Swapping side chains on a minibinder for a SnoaL-like protein

Our target is a SnoaL-like domain-containing protein from unclassified Halieaceae.

Target sequence: MKLIHSTILSAMVAMAPLTVYAGHHESEKHAKPNLKNAVDQLMDAFEKESVAMFDDAMAKDSDMVTFGTDASERWVGFDEVRDSFAKQVSAFEVERIDTKSQVIKTSNSGEVAWFSQIVDWHISNNGKSQTVPGIRVTGVLEKRGEHWKIVQFHTSAPVQGQVVEY

Starting binder: NEDLSNLSLAEIDAMLEALEEFVASGGADDKELFDERYRRVMRAIRANAGKMSPEQFEALRDRLAQIFFEFKELRQQ

The two are predicted to dock like this:
Amino acid sequence: MKLIHSTILSAMVAMAPLTVYAGHHESEKHAKPNLKNAVDQLMDAFEKESVAMFDDAMAKDSDMVTFGTDASERWVGFDEVRDSFAKQVSAFEVERIDTKSQVIKTSNSGEVAWFSQIVDWHISNNGKSQTVPGIRVTGVLEKRGEHWKIVQFHTSAPVQGQVVEY
Amino acid sequence: NEDLSNLSLAEIDAMLEALEEFVASGGADDKELFDERYRRVMRAIRANAGKMSPEQFEALRDRLAQIFFEFKELRQQ
Repeated sequence: MKLIHSTILSAMVAMAPLTVYAGHHESEKHAKPNLKNAVDQLMDAFEKESVAMFDDAMAKDSDMVTFGTDASERWVGFDEVRDSFAKQVSAFEVERIDTKSQVIKTSNSGEVAWFSQIVDWHISNNGKSQTVPGIRVTGVLEKRGEHWKIVQFHTSAPVQGQVVEY
Repeated sequence: NEDLSNLSLAEIDAMLEALEEFVASGGADDKELFDERYRRVMRAIRANAGKMSPEQFEALRDRLAQIFFEFKELRQQ
């Protein structure tokens, strides 16, 4: 990378207002919303065991609905799914989440996006590693200002064979 | 499997600073090494949680999350 700070920046000083210390985060949100990064942040939050990353990824609506893999895991509102997330990341260590078969699409307006993916969870519990493979994840994002926020997600575990044969 | 339970808060702070320097000095190009070092810092924080208030524990985890945000941003460049 070259230092581009030179003469050109001097000429554009009135147009570069906030270089003090948080700037590059803010500058990128205006240049392009990074949709893939926003989509990936859900799994990043689990993999990095970070409530802060989860909070940053989510729209935080009181009426959003999200699903985990277990039958009891239907959360209504951001507070419910956040509490579940915090409990999960306290309960076991996540070694790695491998994301495969990811597809991201946007609406014609560019204000709504959705994704689907398959993830393999590599976790450790009491030093004992296990893999939970083939988890399907789908979700929806809305553009909220210059940021993409997750407004819905759904996870499911596959069953072996057919639920109903055909 | 490394025992990290005998670290002081100052030693954990030093680990966070080292990870931050790693990211700032080109480490963002090496995702595998970043992930390994990130997990080691998180394990150190968790292993010494008994020496911390809940506020200190969360503050350290928040600092670690900010390093991850920097990592992601540099990888986009």

Every structure and binding effect here is a computer prediction, with nothing measured.

We begin with K31M/R39S, made on the starting binder, our template until a mutant outranks it. Binder Lys31 grazes target Glu47, while Arg39 forms a salt bridge with target Glu93 and rests against Glu95. This mutant is predicted to bind far worse, and no reliable pose emerges. Losing positive charge near these glutamates may be why, though the two swaps cannot be separated.

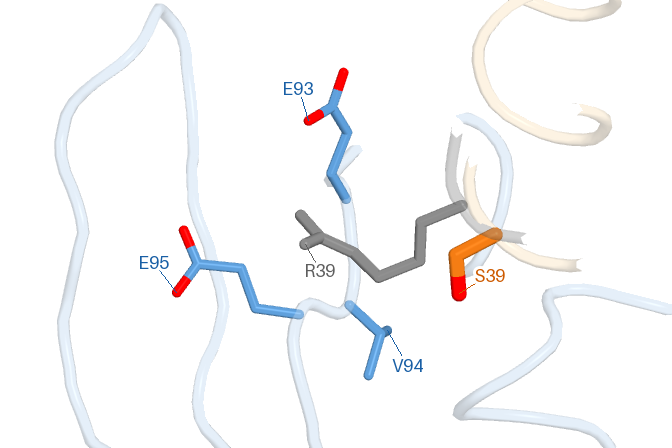
R39S is shown near target Glu93, Val94 and Glu95, with the old side chain gray, the new one orange and target residues blue. These views use one predicted model apiece and draw its polar contacts as dashes; the text goes by what most predictions agree on, which may be fewer bonds.

In F69Y/E73P, we change a phenylalanine lying against target Met53 and Asp56, and a glutamate brushing target His25. The calculation disfavors the pair. Tyr69 hydrogen-bonds to target Gln41 and Asp56, but the binder shifts and its Tyr38 leaves target Met53. Proline makes no lasting contact and may distort the third helix.

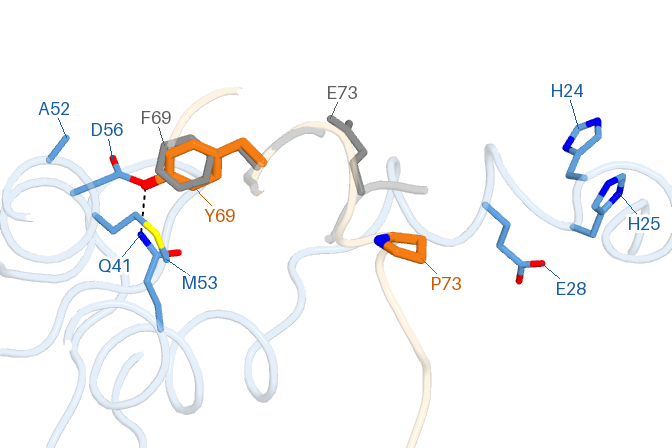
F69Y/E73P appears with target His25, Gln41, Met53 and Asp56.

Y38W enlarges a second-helix tyrosine that touches target Lys48 and Met53 and hydrogen-bonds to that lysine's backbone. The swap is computed to be strongly unfavorable. Tryptophan keeps only the lysine packing, and the shifted pose separates binder Arg43 from target Glu93. Tyrosine's size and hydroxyl seem well matched to this spot.

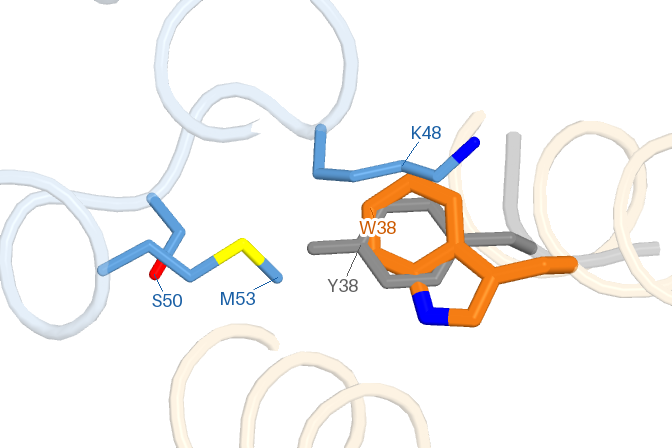
Y38W is drawn beside target Lys48, Ser50 and Met53.

Y38R/D62V replaces the same tyrosine along with an aspartate that just reaches target Ala52. Predicted binding is much worse, with no dependable pose. Arginine lacks the ring and may be repelled by target Lys48, although the valine could contribute.

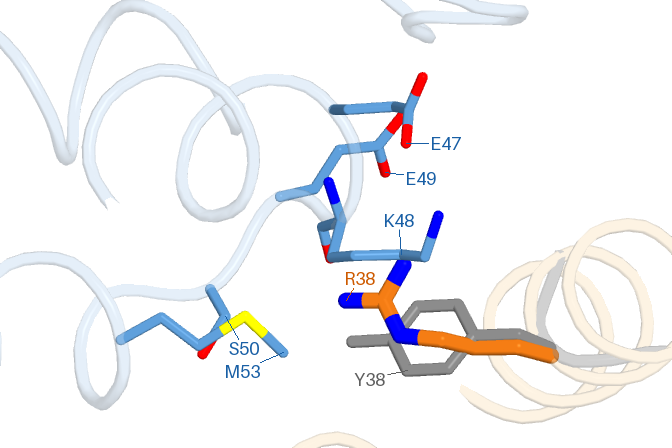
Y38R is overlaid on the template's pose near target Lys48 and Met53.

D35K reverses the charge of an aspartate that pairs with target Lys48 but also lies near the like-charged Glu47. The calculation heavily disfavors it and cannot place the binder with confidence. Apparently, attracting the target's lysine matters more than relieving repulsion from its glutamate.

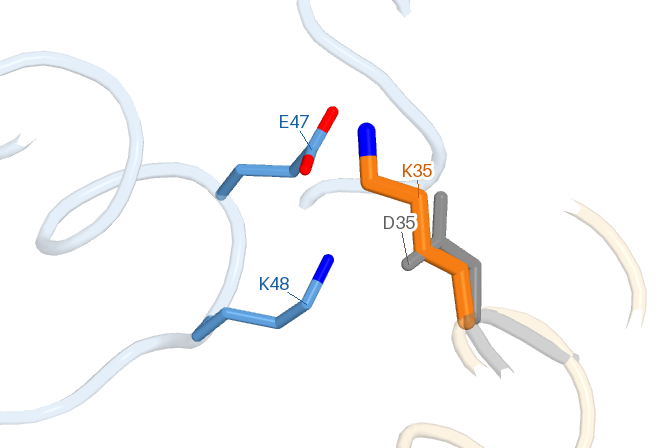
D35K is set on the template's pose beside target Glu47 and Lys48.

Now consider M42R/F68R. Binder Met42 lightly touches target Lys48 and Glu49, and Phe68 lies across target Asp44, Lys48 and Met53. The mutant is far inferior by the score, and its pose is uncertain. Despite the nearby acids, this patch may need nonpolar packing more than positive charge.

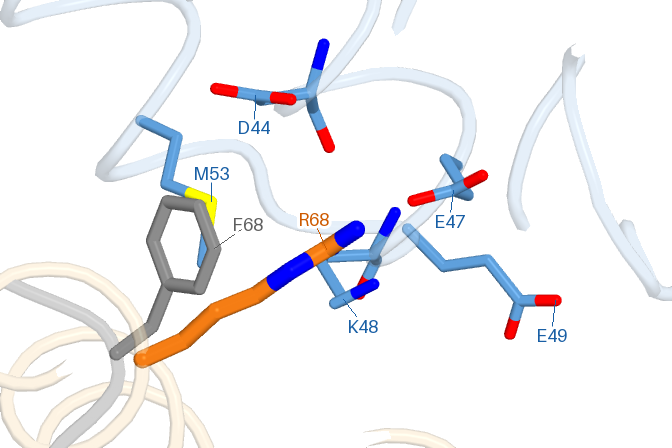
F68R is overlaid on the template's pose near target Asp44, Lys48 and Met53.

E73I changes only the glutamate that skims target His25. It is predicted to weaken binding. Isoleucine finds no stable partner, and as the pose moves, binder Phe69 reaches target Gln41, while binder Tyr38 leaves target Met53 and binder Lys72 loses its hydrogen bond to Gln41. The cost seems indirect.

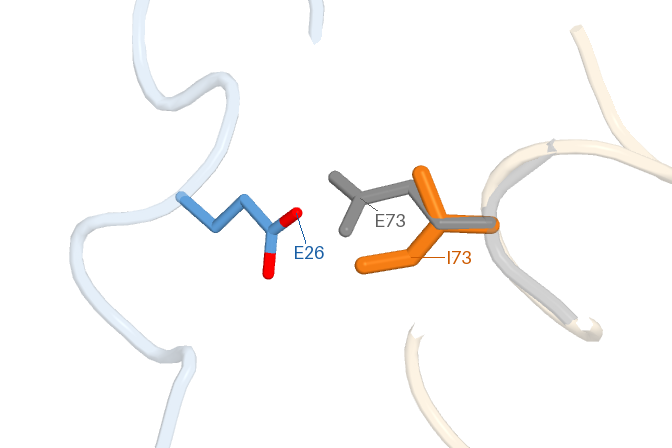
E73I appears near target Glu26, with the old binder laid onto the new pose.

E73N puts a neutral polar group at that same position by target His25. This is computed to be unfavorable. Asparagine holds no contact, and binder Tyr38 and Lys72 suffer the same losses. The glutamate's charge may help orient the binder, though its faint contact does not explain the result.

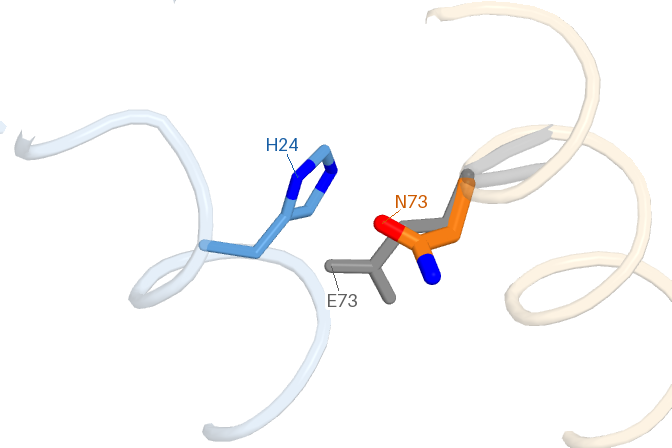
E73N appears near target His24, with the old binder laid onto the new pose.

E73S/Q77R combines serine there with a swap of the binder's terminal glutamine, which has no regular target partner. The mutant is predicted to bind worse, and neither new residue engages. Binder Ala65 and Phe69 gain packing on target Met53 and Gln41, respectively, but binder Lys72 loses hydrogen bonds to target Asn37 and Gln41. As in every mutant lacking Glu73, binder Tyr38 slips off Met53, suggesting a shared cause.

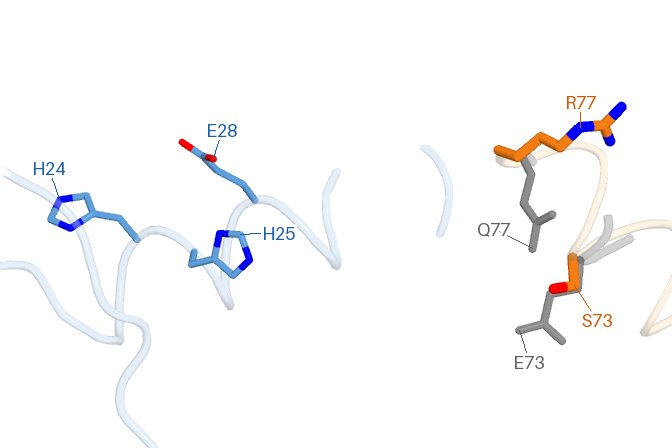
E73S/Q77R is shown with target His24, His25 and Glu28.

With Y38R/R39S, we replace the tyrosine on target Lys48 and Met53 and the arginine paired with target Glu93. The calculation strongly disfavors this and yields no trustworthy pose. Both swaps have appeared only in pairs, but an arginine one position earlier seems a poor substitute for these contacts.

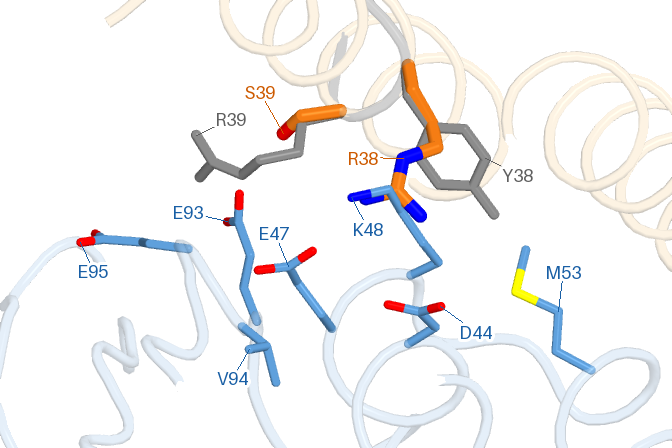
Y38R/R39S is set on the template's pose near target Lys48, Met53 and Glu93.

R39K/R46H changes that same arginine and binder Arg46, which bridges to target Glu49 and hydrogen-bonds to the Val89 backbone. The pair is predicted to weaken binding greatly. Lys39 turns to target Glu47, while His46 hydrogen-bonds to target Glu49 and touches Glu93. The interface rearranges, gaining some contacts but breaking binder Arg43's salt bridge to Glu93. Arginine's reach may keep this helix aligned.

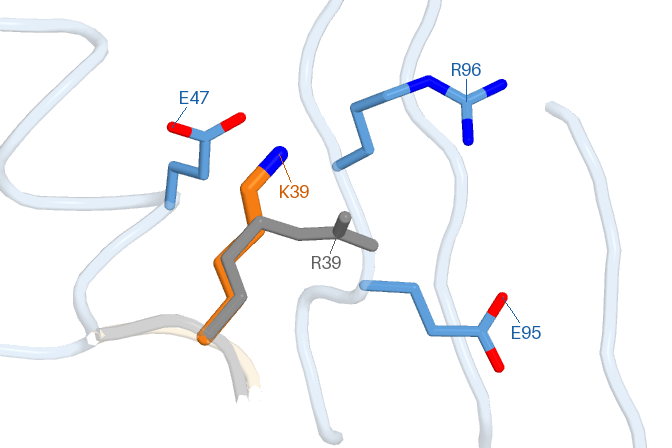
R39K appears near target Glu47 and Glu95, with the old binder laid onto the new pose.

Y38I/F68H alters both rings that press on target Lys48 and Met53. It is computed to be highly unfavorable, leaving the binder's placement unresolved. The smaller side chains probably cover this patch poorly, and isoleucine cannot supply tyrosine's hydrogen bond.

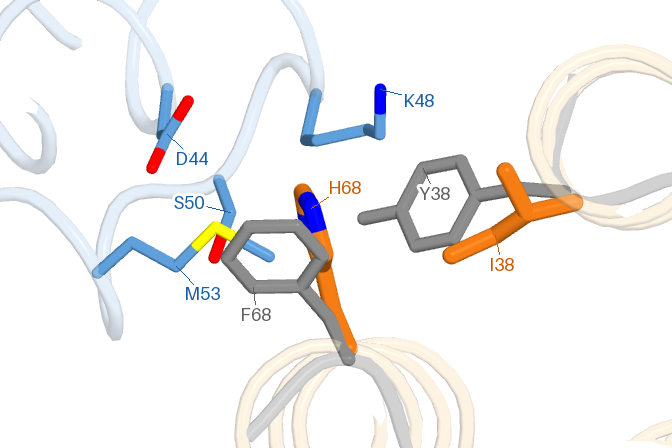
Y38I/F68H is overlaid on the template's pose near target Asp44, Lys48 and Met53.

In M42L/R61D, we swap the methionine grazing target Lys48 and Glu49, and an arginine hydrogen-bonded to that glutamate's backbone. This mutant is predicted to bind better and becomes the template. Leu42 settles against target Glu49, and Asp61 hydrogen-bonds to the backbone of target Ala52. In the shifted pose, binder Arg46 gains a bond to the Glu49 backbone, and binder Ala65 and Phe69 meet target Met53 and Gln41, respectively. These gains seem to outweigh binder Lys72 losing its bonds to target Asn37 and Gln41, though neither swap can take sole credit.

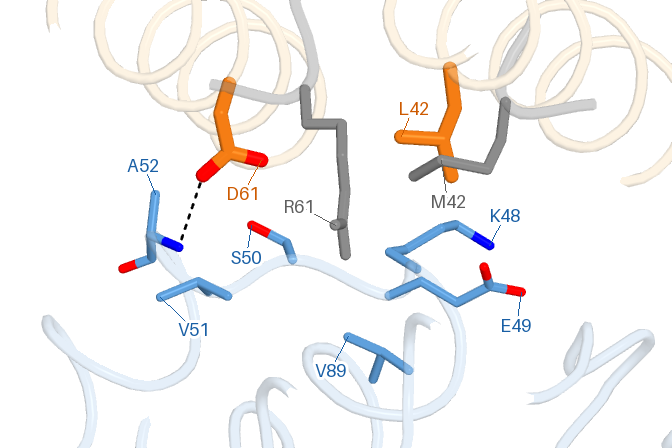
M42L/R61D is drawn with target Lys48 through Ala52 and Val89.

F68H/F69Y changes the neighboring phenylalanines that together cover target Gln41, Asp44, Lys48 and Met53. By the score, it is inferior to the new template. His68 keeps the same partners, and Tyr69 adds hydrogen bonds to target Gln41 and Asp56, so the contacts do not explain the drop. Burying more polar rings may carry a cost.

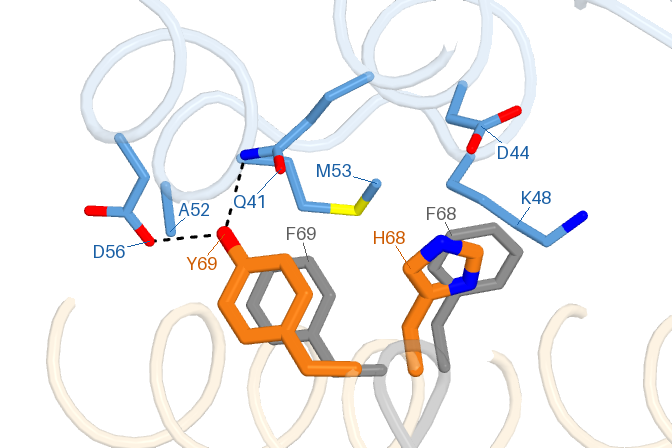
F68H/F69Y appears with target Gln41, Asp44, Lys48, Met53 and Asp56.

R43I/A65D replaces an arginine paired with target Glu93 and an alanine tucked against target Met53. Binding is predicted to be far worse, and no convincing pose results. The missing salt bridge, a charge pushed against methionine, or both could be responsible.

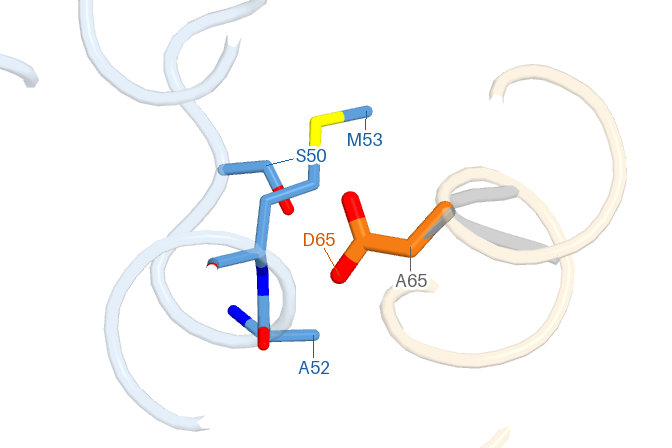
A65D is set on the template's pose near target Ser50, Ala52 and Met53.

D62A trims the aspartate at the edge of target Ala52. The calculation favors it, so it joins the template. Alanine also only brushes that residue, but the pose adjusts and binder Asp61 gains a hydrogen bond to the backbone of target Val51. Removing an adjacent negative charge may help Asp61 settle.

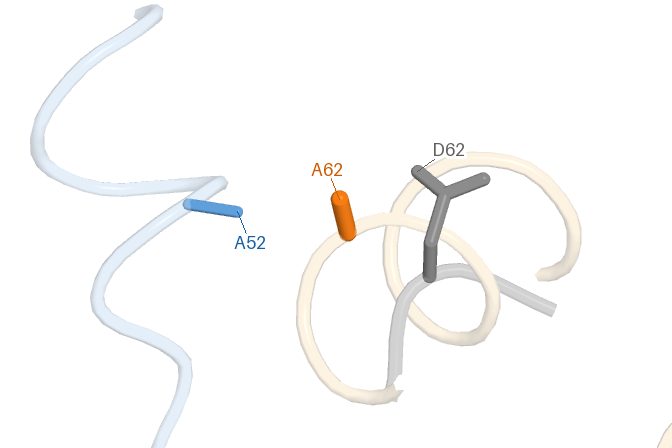
D62A is shown beside target Ala52.

D61F/F68Y replaces that Asp61, now hydrogen-bonded to target Ser50, Val51 and Ala52, and the phenylalanine on target Asp44, Lys48 and Met53. The pair is computed to be very unfavorable. Tyr68 keeps its packing and adds a bond to target Asp44, but Phe61 scarcely reaches target Glu49, and the earlier gains at binder Arg46, Ala65 and Phe69 disappear. Losing the aspartate's hydrogen bonds is the likelier cause, though it is not tested alone.

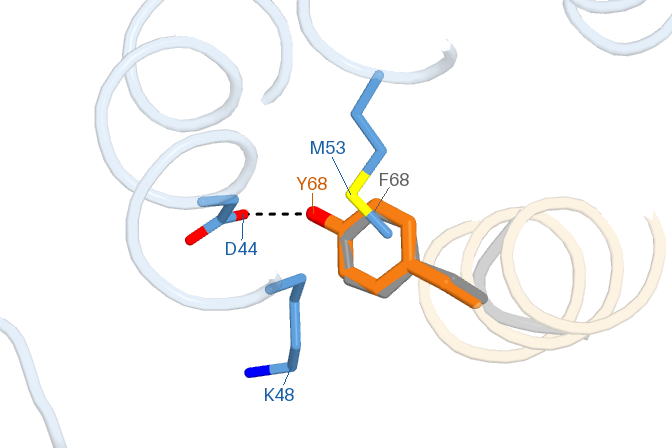
F68Y appears near target Asp44, Lys48 and Met53, with the old binder laid onto the new pose.

The best design therefore carries M42L/R61D/D62A. It is predicted to bind far better than the start, with a confidently modelled interface.

Final binder: NEDLSNLSLAEIDAMLEALEEFVASGGADDKELFDERYRRVLRAIRANAGKMSPEQFEALDARLAQIFFEFKELRQQ

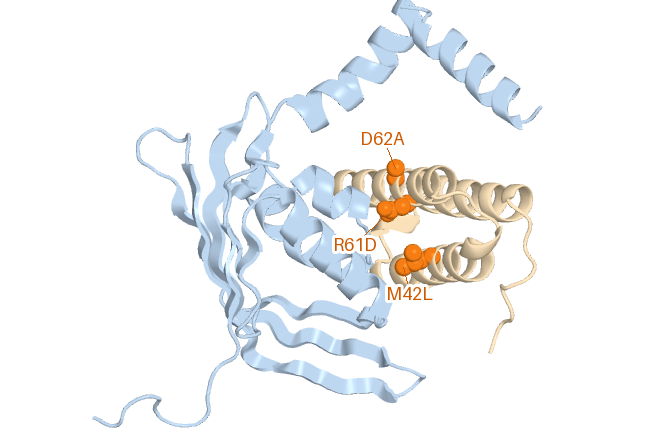
The final complex shows the target in pale blue, the binder in pale orange and the changed side chains as orange spheres.

So what does this target want? The predictions favor a core of binder Tyr38, Phe68, Phe69 and a small Ala65 around target Met53, with the tyrosine bonding to the backbone of target Lys48. Around it, they favor complementary charges: binder Asp35 for target Lys48, and binder Arg43 and Arg46 for target Glu93 and Glu49. Binder Arg39 stays too, now bonding to the backbone of target Val94. Binder Lys72 and Gln76 reach target Asp44 and Asn37, but neither is varied here.

The predictions also favor binder Leu42 together with Asp61, which engages the target's Ser50 to Ala52 stretch, and alanine over aspartate at binder position 62. They argue against putting charged or more polar groups in the core, enlarging Tyr38, reversing Asp35, or replacing the second helix's interface arginines or the peripheral Glu73. An added hydrogen bond alone does not ensure better predicted binding, so check what happens across the whole interface.